# Designing a minibinder for a thioredoxin family protein

How can a small helical protein grip a surface where acids, bases and aromatic rings sit side by side? This site on a Bacteroidota thioredoxin family protein asks a binder to cover nonpolar patches while finding partners for the polar groups it shields from water.

Target sequence: MKHSLLFFVSLLLIFPFSSKSQNMNQSLMDPVKQRPVLIDSVDRNGLLTGEMGEFFQEDYHNYTPDSSIVDEIEARISGIVIHVVFGSWCGDSKEQVPHFLKLIDQLKTVPEIYFTAVDSEKKGRRVDVSNLNIERVPTFIIYRNHNEIGRIVETPDESLEKDLLGILQNP

Starting binder, 83 residues: MTEEEQAIMEAYQNKLENEIVRNILIISDILYKKDIEPPKEFEEFADEQRAILHSFDATPENIAYLEELLKELEEVNAELEAQ

The predicted pose of the binder on its target:
């Protein structure tokens, strides 16, 4: 019944008005790889689309963060903001982003998390990432009080949870 | 509605939509861990919701619907966690 009400509302919105969703989860043809890629701001729904989404749920379900490390992260996650810069075309991004979200989803306190998709030249279109010094993707940038306190680049040194905890333990 | 007020509503709507997707993933994960085949009705619901998220204008009516949907998903998660 509630799904039917949602459909009625959706039908009304589809016919008369443009959706602002055009500022989120956009795709374009990558100029080098000649295939569709996500670009600019992406949310959780966008991560489940296209090439990025093909094995997302499988990777998500198959990753089991160390629960004792998760508990230590929980004690330190309040007020943390995370910025994920990724390429939907990138094998490491397709693997590590679902694993990272699985880790974050074990937490009782959900940190603010933002996703920016870049093309194969590591450029956005509407979102400028040049000041973030992105050399490889994915890059998980960790902020406390608007200051970067560390980052995980491409793949973790030990594990996503151990690397994140190490960053959070720094002053 | 001012441009600032619209942006605030759009950000809040996006937050609700992200929480909905998160809860759907968590429900799927609980079923996966318990070795339970997701009911076909749940899979169809999840696909339907993902297909229509972002098609809504940010209005009080649409936000209220998303709030109720999120509440229901959180209740399902809580029930599954209790089993």
């Amino acid at each position: 019944m509630k799904h039917s009400l949602l459909f009625f509302v959706s039908l009304l919105l589809i016919f008369p008005f443009s959706s602002k969703s055009q500022n989120m989860n956009q795709s374009l043809m990558d100029p080098v790889k000649q295939r569709p890629v996500l670009i600019d701001s992406v949310d959780r729904n966008g991560l489940l689309t296209g090439e990025m989404g093909e094995f997302f749920q499988e990777d998500y379900h198959n990753y089991t963060p160390d629960s004792s490390i998760v508990d230590e992260i929980e004690a330190r996650i309040s007020g943390i903001v995370i910025h994920v810069v990724f390429g939907s075309w990138c094998g490491d991004s397709k693997e590590q982003v679902p694993h990272f979200l699985k880790l974050i989803d074990q937490l009782k306190t959900v940190p603010e998390i933002y996703f920016t998709a870049v093309d194969s030249e590591k450029k956005g279109r509407r979102v400028d990432v040049s000041n973030l010094n992105i050399e490889r993707v994915p890059t998980f940038i960790i902020y406390r009080n608007h200051n970067e306190i560390g980052r995980i680049v491409e793949t973790p040194d030990e594990s996503l949870e151990k690397d994140l905890l190490g960053i959070l333990q720094n002053p | 509605m001012t441009e600032e007020e619209q942006a605030i509503m759009e950000a809040y709507q996006n937050k609700l939509e992200n929480e909905i997707v998160r809860n759907i993933l968590i429900i799927s994960d609980i079923l996966y861990k318990k070795d339970i085949e997701p009911p076909k009705e749940f899979e169809e619901f999840a696909d339907e919701q993902r297909a229509i998220l972002h098609s809504f204008d940010a209005t009080p009516e649409n936000i209220a619907y998303l709030e109720e949907l999120l509440k229901e998903l959180e209740e399902v998660n809580a029930e599954l966690e209790a089993q």

Every structure is a model, and every verdict on binding comes from a computed assessment of the interface, not a measurement. Each round edits the current lead, initially the starting binder. Edited residues are always the binder's, and the residues they touch are the target's.

## The binder's outer helices

Round 1. What follows from Phe45Leu in helix 2 with Asn62Val and Glu68Asp in helix 3, where none of the original residues steadily touches the target?

Result: Predicted affinity is lower. The binder sits differently, but the replacements also lack steady contacts, leaving the loss unexplained.

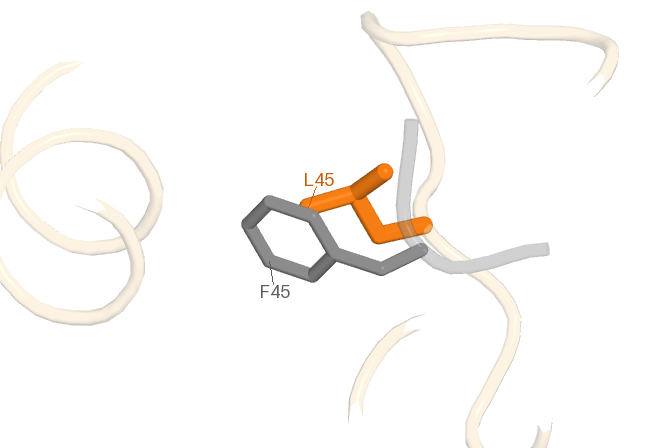
Phe45Leu, with no target residue close enough to draw; close-ups show old side chains in gray, new ones in orange and target residues in blue. These views use one predicted model apiece and draw its polar contacts as dashes; only those that persist from model to model count as bonds in the text.

Round 2. Asn18 in helix 1 rests against target Arg44 and hydrogen-bonds to its backbone, loop residue Asp57 grazes Ser18 and Ser19, and Tyr65 in helix 3 has no steady partner. How do Asn18Asp, Asp57Asn and Tyr65Asp fare?

Result: This is a far poorer predicted binder. It cannot be placed reliably, so no particular contact can be blamed.

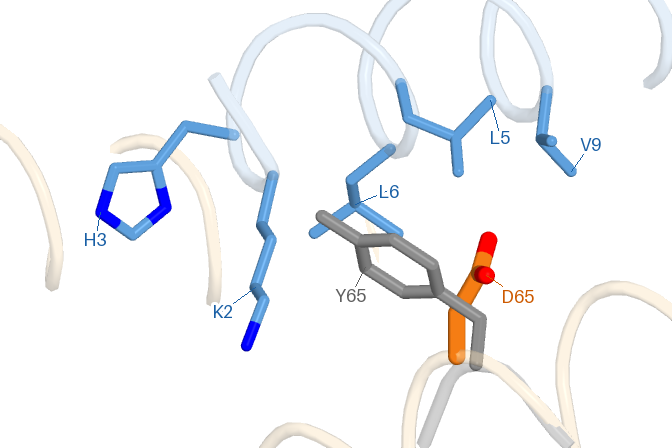
Tyr65Asp, overlaid on the lead's pose near target Lys2, His3, Leu5 and Leu6.

## Around target Asp43 and Lys20

Round 3. Asn18 holds target Arg44, Ile26 in helix 1 leans on Asp105, and His54 in helix 2 hydrogen-bonds to Asn25 and Asp43. What do Asn18Trp, Ile26Arg and His54Tyr do?

Result: The predicted effect is negative. Trp18 reaches nonpolar target residues including Leu101, Val110 and Ile113, and Arg26 bonds to the Asp105 backbone. However, the binder shifts and loses its hydrogen bonds from positions 14, 18 and 54, which may outweigh the added packing.

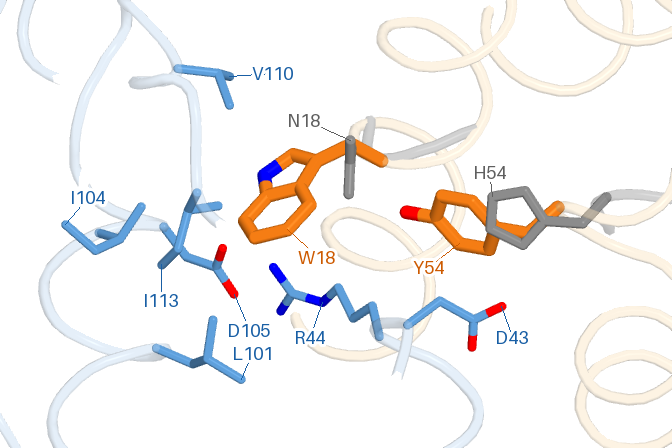
His54Tyr and Asn18Trp with target Asp43, Arg44, Leu101, Val110 and Ile113.

Round 4. Asn14 in helix 1 hydrogen-bonds to target Asp43, while loop residue Phe56 makes no lasting contact. What happens with Asn14Met and Phe56Met?

Result: Predicted affinity is much lower, and no dependable arrangement emerges. Methionine's side chain cannot donate a hydrogen bond to Asp43, a plausible contributor.

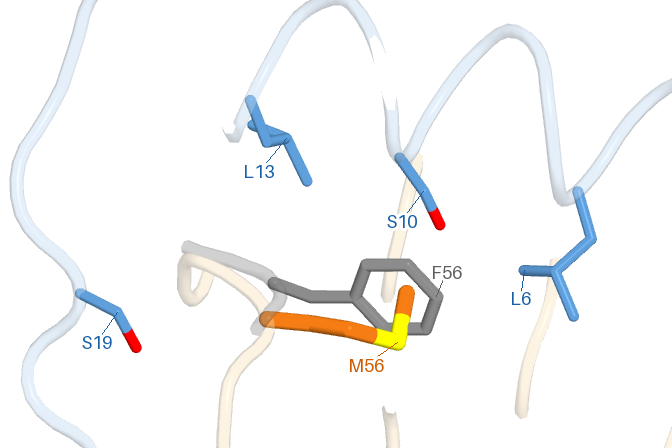
Phe56Met, overlaid on the lead's pose near target Leu6, Ser10, Leu13 and Ser19.

Round 5. His54 bonds to target Asn25 and Asp43, Phe56 lacks a steady partner, and Glu72 in helix 3 forms a salt bridge with Lys2. What comes of His54Ala, Phe56Val and Glu72Ile?

Result: The variant is a far better predicted binder and becomes the current lead. Ile72 meets target Phe7, Phe8 and Leu11, while Ala54 and Val56 make only light contacts. As the binder shifts, target Lys20 gains a salt bridge with Glu17 and a hydrogen bond with the Leu53 backbone. Smaller side chains may permit this seating, and isoleucine suits oily neighbors, but no edit is tested alone.

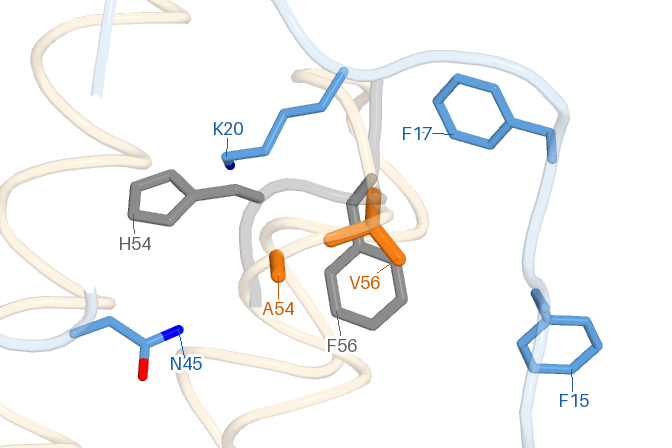
His54Ala and Phe56Val with target Phe15, Phe17, Lys20 and Asn45.

Round 6. In helix 2, the Leu53 backbone bonds to target Lys20, and Ser55 brushes Phe17, Ser19 and Lys20. How do Leu53Met and Ser55Glu compare?

Result: Predicted affinity is higher, and both edits join the current lead. Met53 keeps the backbone bond, and Glu55 lightly touches target Ser18 and Lys20. Attraction to the lysine might help, though no new salt bridge appears.

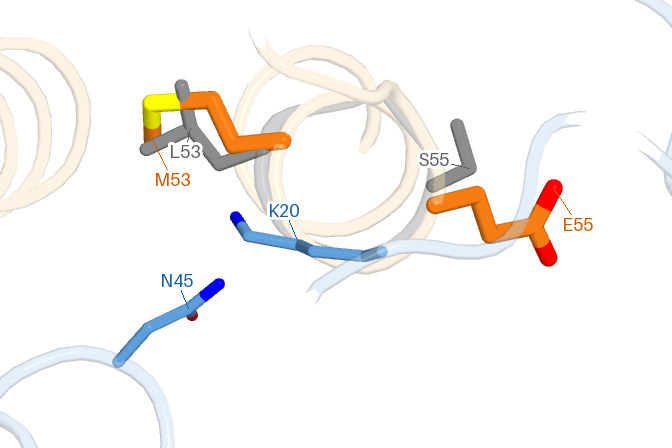
Ser55Glu and Leu53Met with target Lys20 and Asn45.

## The binding face of helix 1

Round 7. Leu25 lies against target Gln57 and Tyr60, and loop residue Val56 skims Lys20. What is the effect of Leu25Tyr with Val56Ala?

Result: The pair is predicted to destabilize the complex. Tyr25 adds target Leu48 and Phe56 to its neighbors, and Ala56 meets Phe15 and Phe17. The larger ring may push the binder into a less favorable position despite these extra contacts.

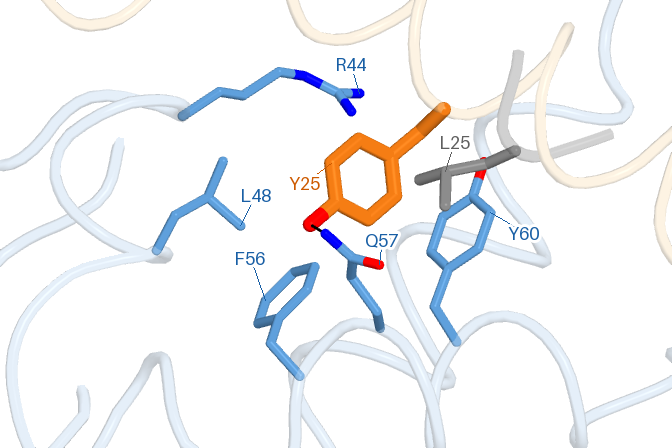
Leu25Tyr among target Arg44, Leu48, Phe56, Gln57 and Tyr60.

Round 8. Arg22 lies against the like-charged target Arg44, forms a salt bridge with Asp105 and bonds to the backbones of Asp105 and Leu107. Ala54 grazes Lys20 and Asn45. What about Arg22Lys and Ala54Gly?

Result: Predicted affinity is lower. Lys22 still touches Arg44 and Asp105 but loses the bridge and hydrogen bonds, and binder Ile26 and Met53 lose contacts too. Lysine probably cannot reproduce arginine's broad array of donors, and glycine may loosen helix 2.

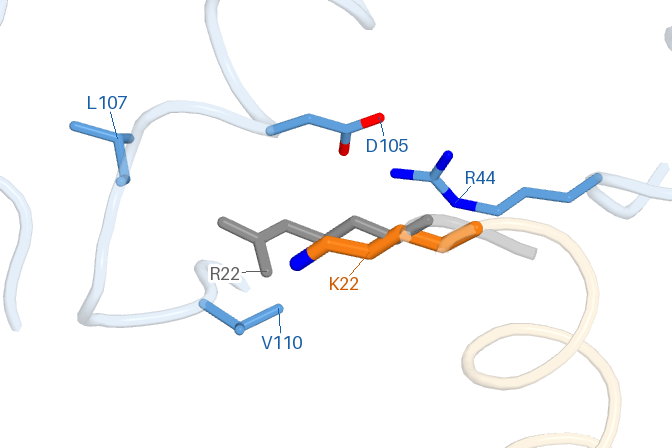
Arg22Lys with target Arg44, Asp105, Leu107 and Val110.

Round 9. Asn14 bonds to target Asp43, and Tyr32 rests on target His61 while bonding to target Asn62. The binder's own Asn62 has no steady contact. How do Asn14Val, Tyr32His and Asn62Asp perform?

Result: The predicted effect is strongly negative. Val14 only brushes target Met24 and Asp43, and His32 retains just the His61 contact. The lost hydrogen bonds are a likely cause.

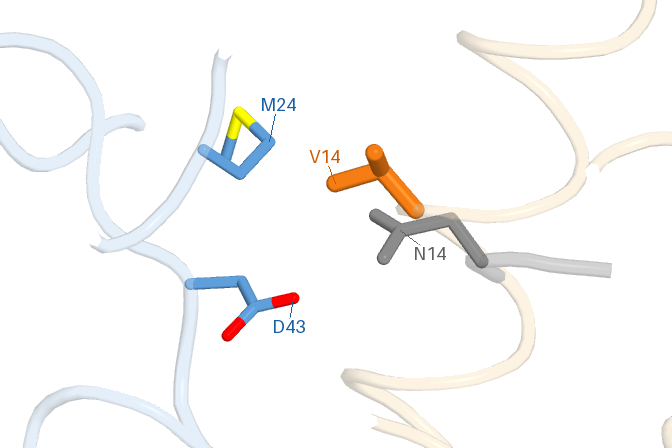
Asn14Val beside target Met24 and Asp43.

Round 10. With Asn14 bonded to target Asp43 and Glu55 skimming Ser18 and Lys20, what do Asn14Phe and Glu55Phe bring?

Result: They give a poorer predicted binder. Phe14 settles against target Met24 and Tyr114, while Phe55 stays peripheral. The new packing apparently does not replace the bond to Asp43.

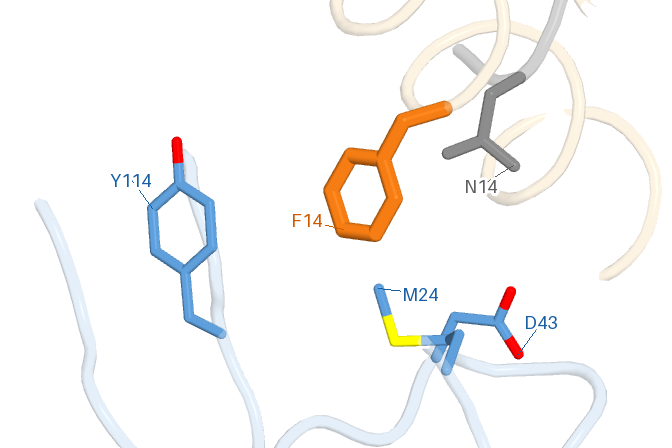
Asn14Phe with target Met24, Asp43 and Tyr114.

## The charged contacts

Round 11. Glu17 in helix 1 pairs with target Lys20 but sits near the like-charged Asp43. Ala11 in that helix and Pro38 in a loop have no steady partners. What follows from Ala11Ile, Glu17Ile and Pro38Ile?

Result: Predicted affinity is essentially unchanged, and the current lead stays. Ile17 grazes target Asp43 and Asn45, and Lys20 loses its salt bridge and its bond to binder Met53. Reduced repulsion may compensate, along with new contacts from binder Phe45 and Ile72 to target Val9 and Phe8, respectively.

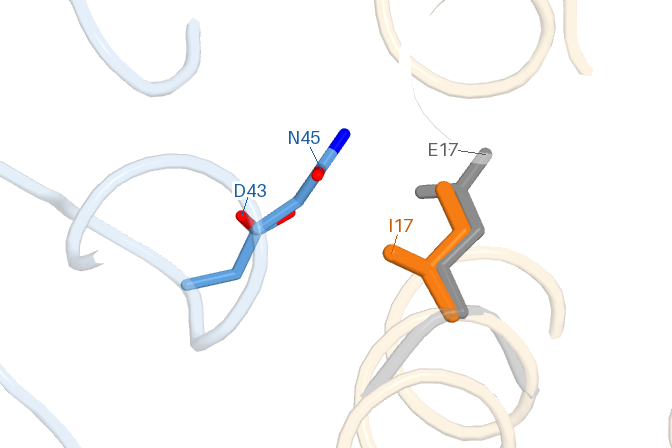
Glu17Ile beside target Asp43 and Asn45.

Round 12. Asp29 in helix 1 nestles against target Tyr60, hydrogen-bonds to His61 and forms a salt bridge with Lys102. Binder Asn62 has no lasting contact. How do Asp29Glu and Asn62Gln fare?

Result: They are predicted to destabilize the complex greatly, and the binder's placement becomes uncertain. Glutamate keeps the charge, so its extra length may be the problem.

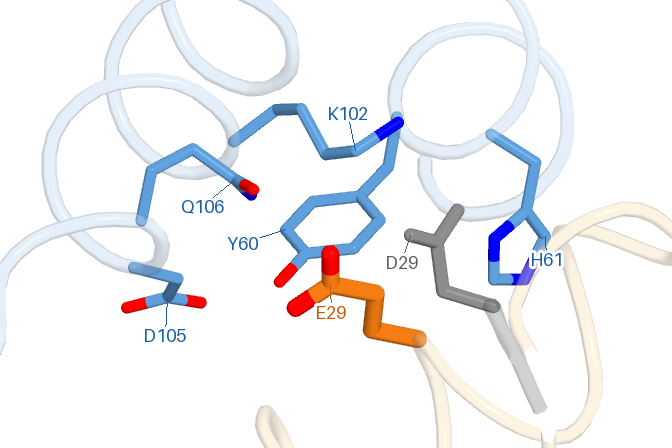
Asp29Glu, overlaid on the lead's pose near target Tyr60, His61 and Lys102.

Round 13. Glu17 and the Met53 backbone both hold target Lys20, while Lys34 in helix 1 has no steady partner. What happens with Glu17Ile, Lys34Arg and Met53Leu?

Result: Predicted affinity is far lower. Both links to Lys20 disappear, as does binder Asn14's bond to Asp43, despite new contacts with target Phe17 and Gln22. Ile17 and Leu53 are each tolerated in earlier rounds, so the combination may be responsible.

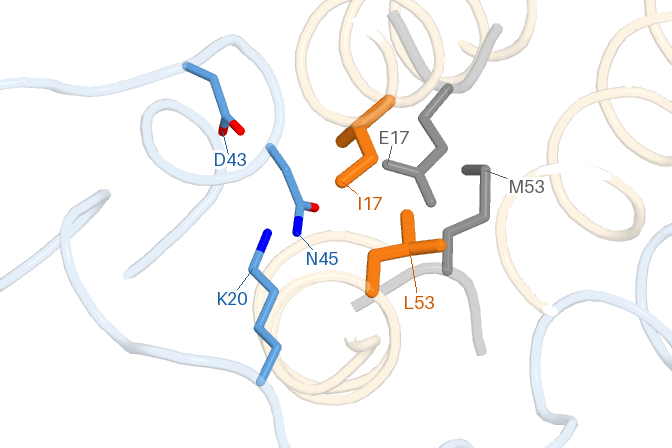
Glu17Ile and Met53Leu with target Lys20, Asp43 and Asn45.

Round 14. Arg50 in helix 2 lies along target Asn45 and Leu48, its backbone bonded to Asn45, and Ile72 now touches His3. What do Arg50Gln and Ile72Glu do?

Result: The variant is a much poorer predicted binder, with no trustworthy model of the complex. Shortening position 50 or restoring charge at 72 could cost packing.

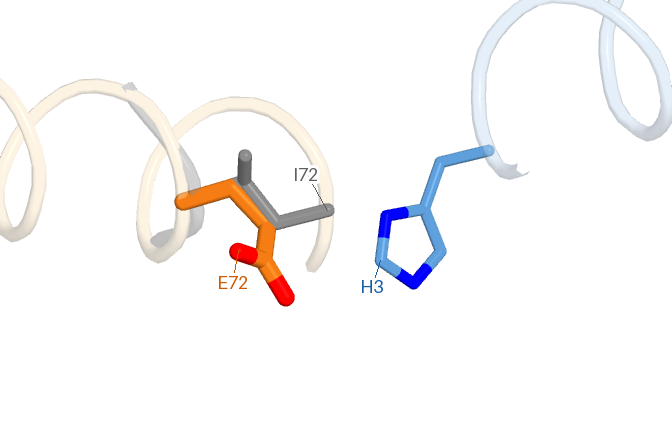
Ile72Glu, overlaid on the lead's pose near target His3.

Round 15. Asn18 bonds to the target Arg44 backbone, Arg22 grips Asp105 and Leu107, and Glu55 brushes Ser18 and Lys20. What comes of Asn18Asp, Arg22Ile and Glu55Ala?

Result: The predicted effect is large and negative, although Ala55 gains a backbone bond to target Lys20. Asp18 keeps its hydrogen bond but brings negative charge near target Asp43, Ile22 makes no polar links, and binder Asp29 loses its packing against Tyr60 and His61. Repulsion and lost bonds probably both contribute.

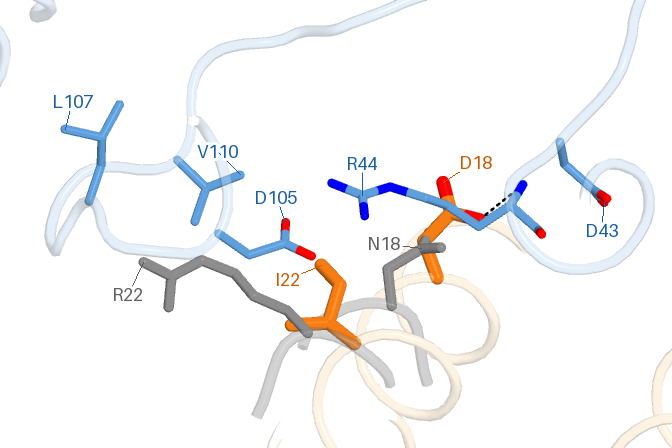
Arg22Ile and Asn18Asp with target Asp43, Arg44, Asp105 and Leu107.

## The whole interface

The best design comes from round 6 and carries Leu53Met, His54Ala, Ser55Glu, Phe56Val and Glu72Ile. Its predicted affinity is far higher than the starting binder's, and its interface is modelled with confidence.

Final sequence: MTEEEQAIMEAYQNKLENEIVRNILIISDILYKKDIEPPKEFEEFADEQRAIMAEVDATPENIAYLEELLKILEEVNAELEAQ

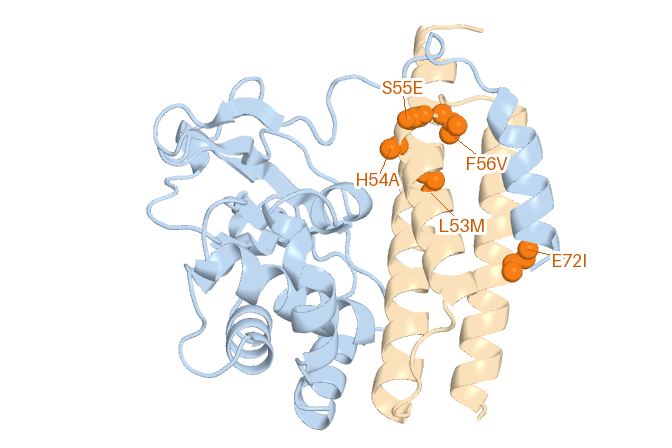
The final complex, with the target pale blue, the binder pale orange and side chains that differ from the start as orange spheres.

The predictions favor a closely matched polar face on binder helix 1: a neutral amide at 14 for target Asp43 and another at 18 for the Arg44 backbone, arginine at 22 for Asp105, a short acid at 29 for His61 and Lys102, and tyrosine at 32 for His61 and Asn62. Between them, binder Val21, Leu25 and Ile26 supply nonpolar packing.

Elsewhere on the binder, they favor keeping Arg50, with small side chains at 54 and 56, Met53 and Glu55 near target Lys20, and a nonpolar residue at 72. These preferences are inferred from grouped edits. The predictions discourage trading helix 1's hydrogen bonds for bulk, adding an acid beside target Asp43, and assuming that side chains of the same charge are interchangeable.